The target is a STAS domain-containing protein from Thalassomonas.

Target sequence: MSQIEFALSAQGGTLSGEFTRHTVPTLAANTIKKLLKNDNAVLDLKAVSGVDTAGLAWLLALVEQAEKARKEVTLKHLPEDLLKLAKLSGVDHFLPIREC

Starting minibinder sequence: MSERERRRDRRIAEVILRYLRIQIEEFGDLAPDFTEIMEKVMEAGPNAEKIREVLEELLPEMPPDVQIFVRFLIIVTRLMRREN

The two are predicted to dock like this:
Amino acid sequence: MSQIEFALSAQGGTLSGEFTRHTVPTLAANTIKKLLKNDNAVLDLKAVSGVDTAGLAWLLALVEQAEKARKEVTLKHLPEDLLKLAKLSGVDHFLPIREC
Amino acid sequence: MSERERRRDRRIAEVILRYLRIQIEEFGDLAPDFTEIMEKVMEAGPNAEKIREVLEELLPEMPPDVQIFVRFLIIVTRLMRREN
Repeated sequence: MSQIEFALSAQGGTLSGEFTRHTVPTLAANTIKKLLKNDNAVLDLKAVSGVDTAGLAWLLALVEQAEKARKEVTLKHLPEDLLKLAKLSGVDHFLPIREC
Repeated sequence: MSERERRRDRRIAEVILRYLRIQIEEFGDLAPDFTEIMEKVMEAGPNAEKIREVLEELLPEMPPDVQIFVRFLIIVTRLMRREN
């Protein structure tokens, strides 16, 4: 059974596992609020193993909520497949990606 | 409405329809729902405000599995309108 796990960290949080249509709905409703507790949040995606457009959708919801709250969010280790989906949909420039 | 706004609205409509095609290919079991959304977006035409209105009207009528994607399309529409 596929799973996704969110863990808080000092700078924001991490997601681990499958980041897909079947796992995104299992994320707690307050996950984005927890991630954005501080003004500058980092979401680390290094441990994400699978993606689809539901994962992309969740990330853009995060970005929009950060903008509404006037907070900054940065994505580390964005999976290549997820960036590819964002580019095919023409929304990649909305993703706050950190190269290092 | 200015020509720049018309071009932006056409671009928004193209992105929304492209995303729906991707979702139909990704999620064949949800294809009927995505097809209904695509038809409604095409009826709205290249008008960002009308597209947003259609998506917001459809949202509560869709299964939970589809609602995440409708919310995503609404977000995309809002983000792209602010690019002006």

All structures and outcomes here are computed predictions, not experimental measurements.

Is the binder variant R11I/L79A predicted to bind more poorly than its parent, the starting design?

Result: Yes, far more poorly. In the parent, L79 rests against target F94, while R11 has no steady partner. The variant cannot be placed reliably on the target, so blaming the lost leucine contact is only an inference.

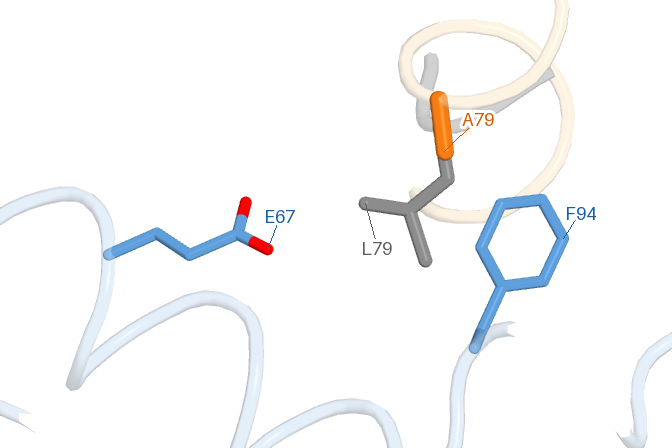
Binder swap L79A near target E67 and F94, with the old side chain gray, the new one orange and target residues blue. Throughout, dashed lines are the polar contacts of just the one model drawn; a bond that most other predictions lack is treated as absent in the text.

Would I68P/F69L be preferred over the parent for engaging the target?

Result: No, the parent is predicted to bind far better. Binder position 68 loses target V24, and the smaller L69 keeps target A54 but loses R21 and T53. Proline may also distort helix 4, which carries both swaps.

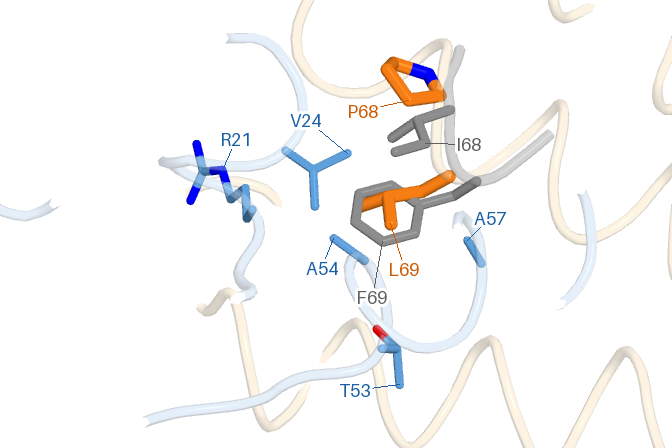
I68P and F69L beside target R21, V24, T53 and A54.

Does Y19L/F27Q weaken or strengthen the association?

Result: It greatly weakens the modelled association. In binder helix 1, L19 still touches target S89, but both it and E26 lose their hydrogen bonds and packing with target T53. Binder loop residue Q27 gains a hydrogen bond to target R21 while leaving D52, apparently too little compensation.

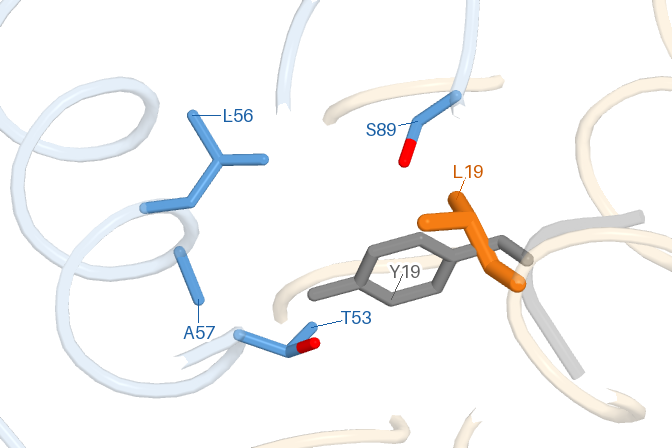
Y19L with target T53, L56, A57 and S89.

Would R11Y/D29Y count as an affinity-maturing change?

Result: No, predicted affinity erodes sharply. Binder D29, in helix 2, forms a salt bridge with target R21, whereas neutral tyrosine merely leans against it. Binder Y11 only grazes target G90, and binder E26 loses part of its hold on target T53. The missing charge pair is a plausible cause.

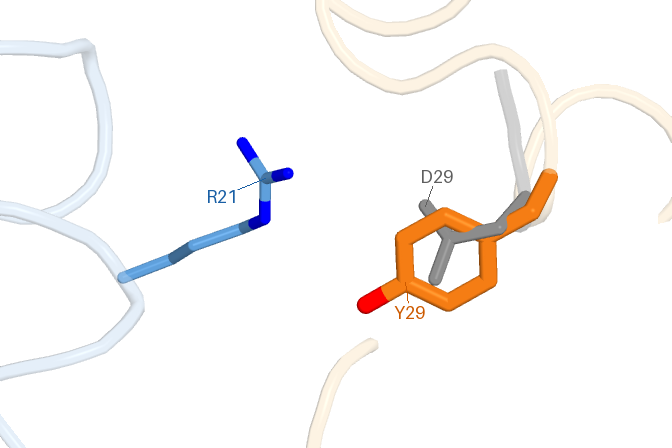
D29Y next to target R21.

Up, down or flat: how does Y19F/T35R affect binding?

Result: Up, by prediction, and this variant becomes the parent. Without its hydroxyl, binder F19 loses a hydrogen bond to the target T53 backbone and contact with S89, yet its ring stays against T53. Binder Q23 now meets target T53, and binder L79 reaches target L60. Position 35, in binder helix 2, has no steady contact either way. Better packing may outweigh the lost bond, though neither swap is tested alone.

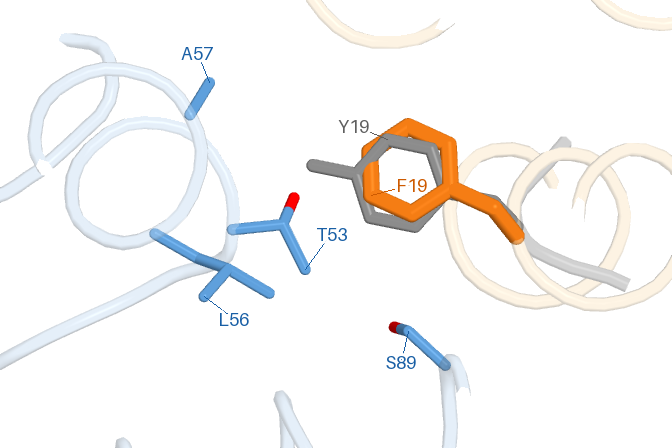
Y19F with target T53, L56, A57 and S89.

Is binding preserved, improved or reduced following R18E/L30Y?

Result: Predicted binding is greatly reduced. Binder R18 lies against target L88 and S89, while the shorter, oppositely charged glutamate only brushes L88. Tyrosine at binder position 30 fails to keep leucine's contact with target R21, and binder E26 lets go of target T53.

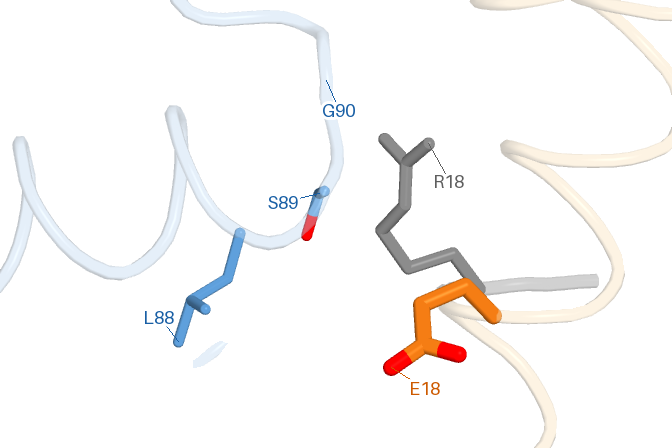
R18E near target L88, S89 and G90.

Is Q23N/E61Q a poorer binder than the parent?

Result: No, it is predicted to bind better, and both swaps carry forward into the new parent. The shorter N23, in binder helix 1, keeps a hydrogen bond to target T53 without glutamine's packing. Binder position 61 stays out of contact. Binder E26 loses its hydrogen bond to target T53 but also its closeness to the like-charged target D52, and binder R18 stops packing against target L88. Eased repulsion could contribute to the gain.

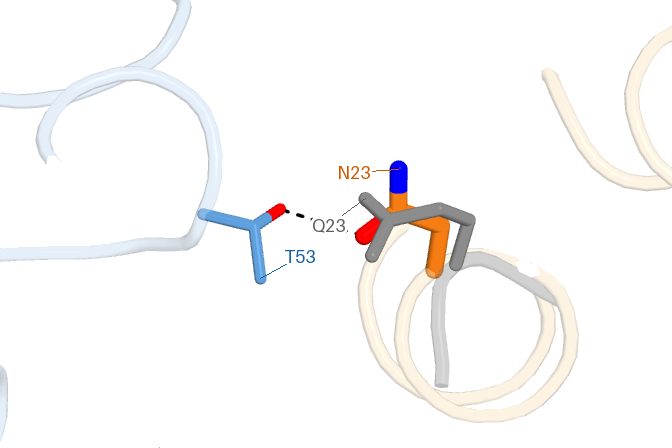
Q23N beside target T53.

Would I75Y/R78N be preferred over this parent?

Result: No, the parent is expected to bind far better. Binder I75 fits against target L60, A61 and E64, but tyrosine, perhaps too bulky, retains only E64. Binder N78 cannot replace arginine's salt bridge to target E64, and binder L79 loses target L60.

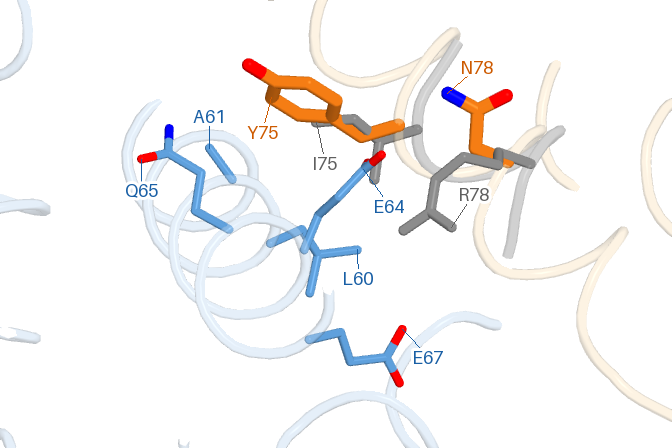
I75Y and R78N facing target L60, A61 and E64.

Does V15I/E26A weaken or strengthen the association?

Result: Neither, by prediction, so the parent stays. Binder I15 makes firmer contact with target G90, while A26 gives up only a faint touch on target D52. Elsewhere, binder R18 loses a hydrogen bond to the target L88 backbone, so gains and losses may cancel.

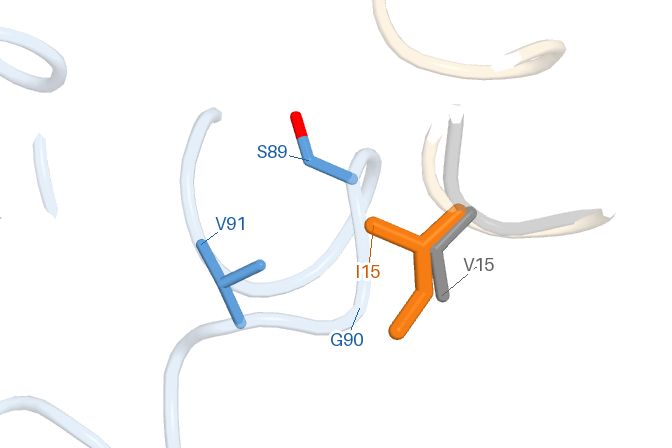
V15I near target S89, G90 and V91.

Would E26L/R82Y mature affinity?

Result: No, computed affinity stays about flat, and neither swap is kept. Binder L26 settles against target T53, while Y82 gives up arginine's salt bridge to target E67. That bridge, at the end of binder helix 4, may be dispensable or offset by the new packing.

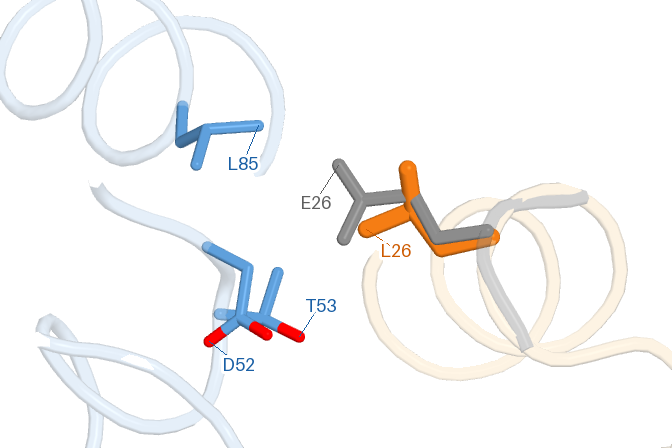
E26L with target D52, T53 and L85.

Up, down or flat: where does F27Y/L30F take binding?

Result: Far down, in the prediction. Binder Y27 keeps target R21 and D52 and adds hydrogen bonds to D52 and T53, while binder F30 still touches target R21. These contacts do not explain the drop.

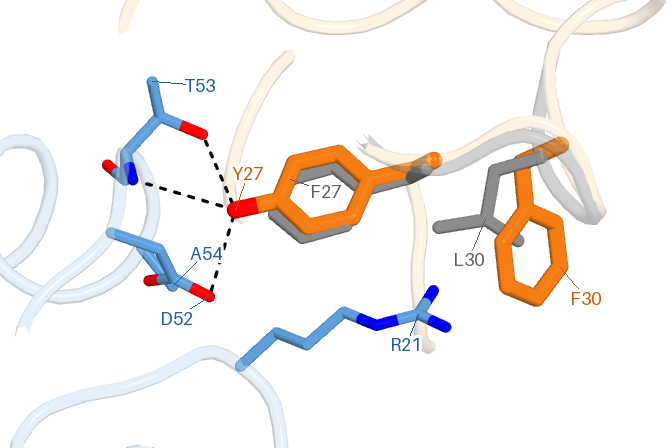
F27Y and L30F beside target R21, D52 and T53.

Is binding preserved, improved or reduced following V15A/D65I?

Result: Predicted binding is roughly preserved, and the parent stays. Binder position 15 remains marginal, and I65 trades a salt bridge with target R21 for packing against it. New contacts, binder F19 with target S89 and binder E26 with target T53, may compensate.

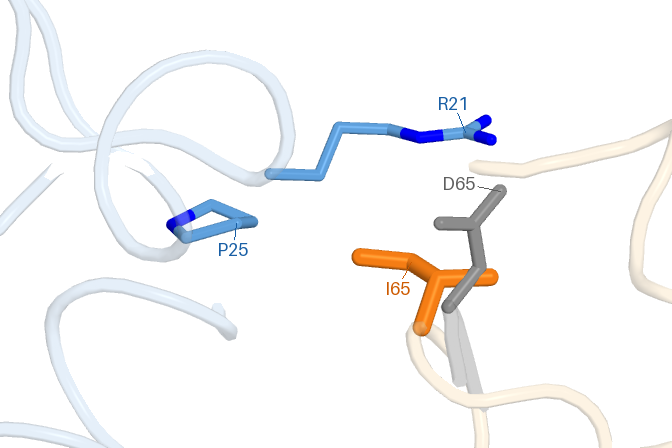
D65I near target R21 and P25.

Is F19H/F27A a poorer binder than the parent?

Result: Yes, it is predicted to be far poorer. Binder H19 leaves target T53 and hydrogen-bonds to S89, while the small A27 reaches neither target R21 nor D52. Binder D29, L30 and D65 all lose target R21 too, suggesting that a sizeable side chain at position 27 helps hold that arginine in place.

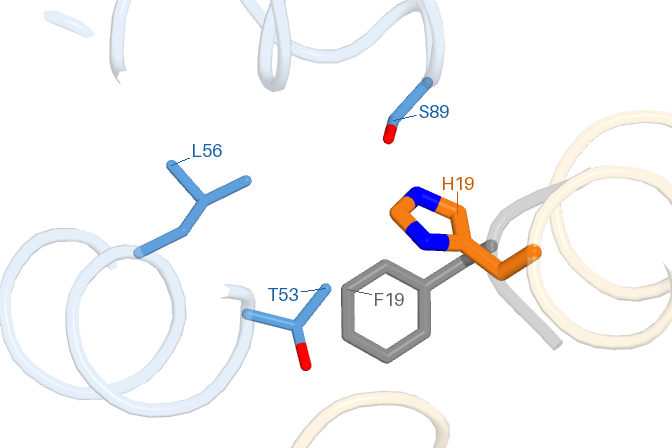
F19H with target T53, L56 and S89.

Would F27M/F72Y be preferred for engaging the target?

Result: No; predicted binding is about equal, and the parent remains. Binder M27 keeps target R21 and D52, so a ring seems unnecessary there. The more polar Y72 holds target A57 and L60 but loses L56 and V91, with no clear net cost for the pair.

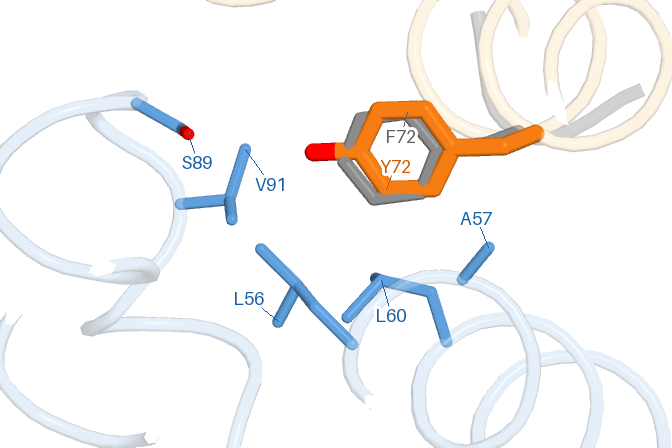
F72Y among target L56, A57, L60 and V91.

Does F27L/R78V weaken or strengthen the association?

Result: It strongly weakens the computed association. Binder L27 keeps target R21 but loses D52, and V78 forfeits the salt bridge to target E64 with no steady contact in its place. Either loss, or both, could be responsible.

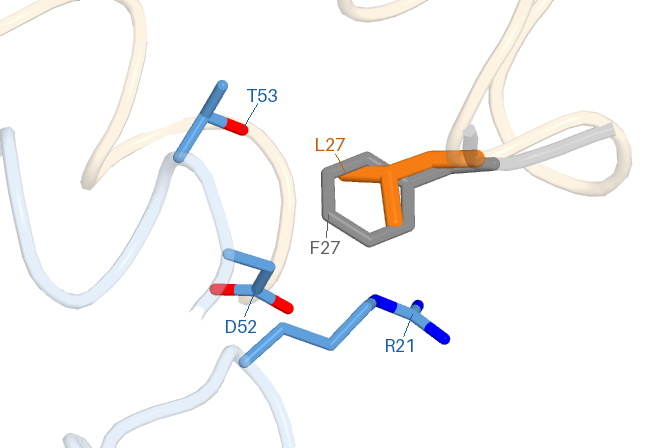
F27L beside target R21, D52 and T53.

Would I75N/L79I be an affinity-maturing change?

Result: No, predicted affinity falls steeply. Binder N75 loses target L60 and A61, a nonpolar patch that probably suits an amide poorly, whereas I79 retains target L60 and F94. The salt bridge with target E64 shifts from binder R78 to R82, and binder E83 loses its hydrogen bond to target H93.

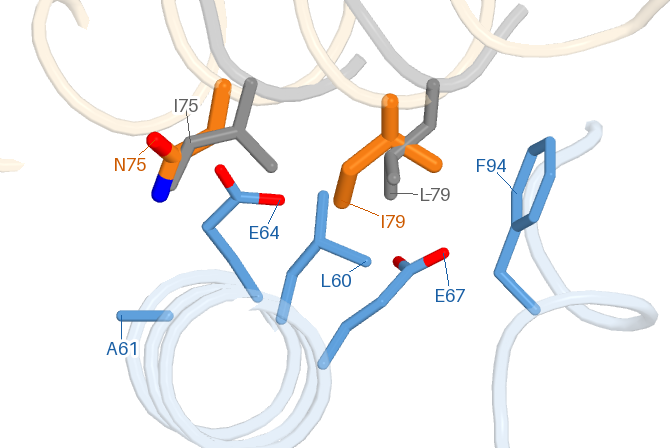
I75N and L79I facing target L60, A61, E64 and F94.

Up, down or flat: what does F27H/R78H do to binding?

Result: Flat, as modelled, so the parent is kept. Binder H27 preserves contact with target R21 and D52 and adds a hydrogen bond to T53. Binder H78 rests against target E64 without a salt bridge, suggesting that the charge pair can be replaced in this setting.

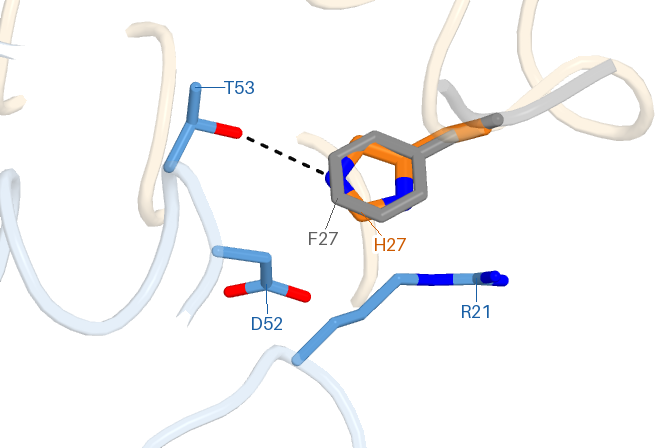
F27H with target R21, D52 and T53.

Is binding preserved, improved or reduced following F72H/R78L?

Result: Predicted binding is reduced. Binder H72 loses target L56 and V91, and L78 only skims target E64. Binder F19 also leaves target T53, and binder I75 loses target L60. Since Y72 gives up the same partners as H72 in a tolerated variant, those particular losses seem an incomplete explanation.

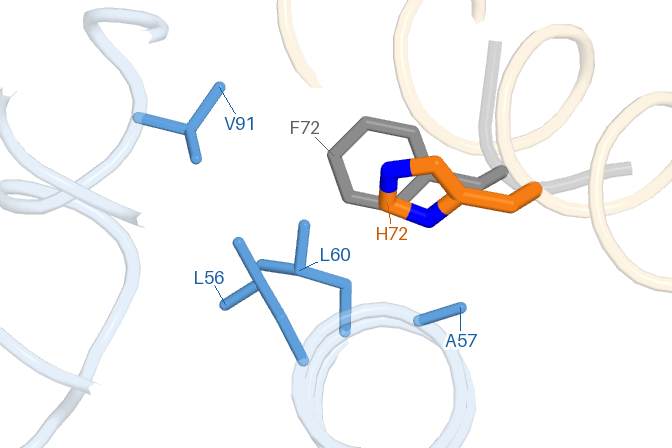
F72H among target L56, A57, L60 and V91.

The best design carries Y19F, Q23N, T35R and E61Q. Its interface is confidently modelled, and it is predicted to bind far better than the start.

Final sequence: MSERERRRDRRIAEVILRFLRINIEEFGDLAPDFREIMEKVMEAGPNAEKIREVLEELLPQMPPDVQIFVRFLIIVTRLMRREN

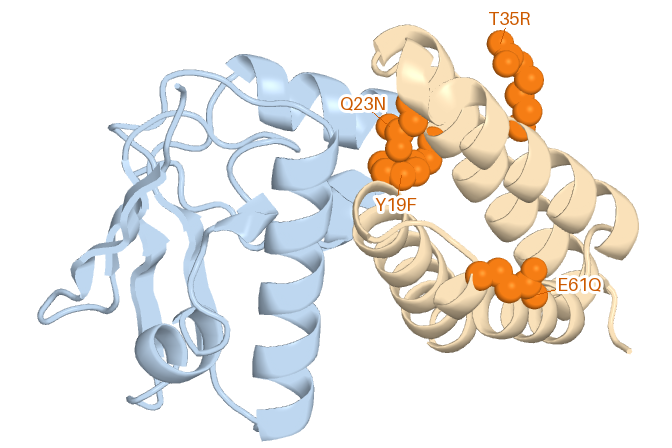
The final complex, with the target pale blue, the binder pale orange and side chains that differ from the start as orange spheres.

What does this target want from a binder?

The predictions favor a hydrophobic face on binder helix 4, where I68, F69, F72, I75, V76, L79 and M80 cover a target surface including V24, A54, A57, L60, V91 and F94. In binder helix 1, they favor phenylalanine at 19 and a hydrogen-bonding asparagine at 23 against target T53, although each arrives with a second swap.

Around target R21, they favor binder D29 for its charge, leucine at 30, and a side chain at 27 that also reaches target D52, such as phenylalanine, methionine or histidine. Binder position 78 fares best when it engages target E64, while the salt bridges from binder D65 and R82 appear replaceable.

With the caution that all swaps come in pairs, the predictions argue against proline in helix 4, leucine at 69, alanine at 79, tyrosine or asparagine at 75, and aromatic rings at 29 or 30. Extra hydrogen bonds alone do not guarantee better predicted binding.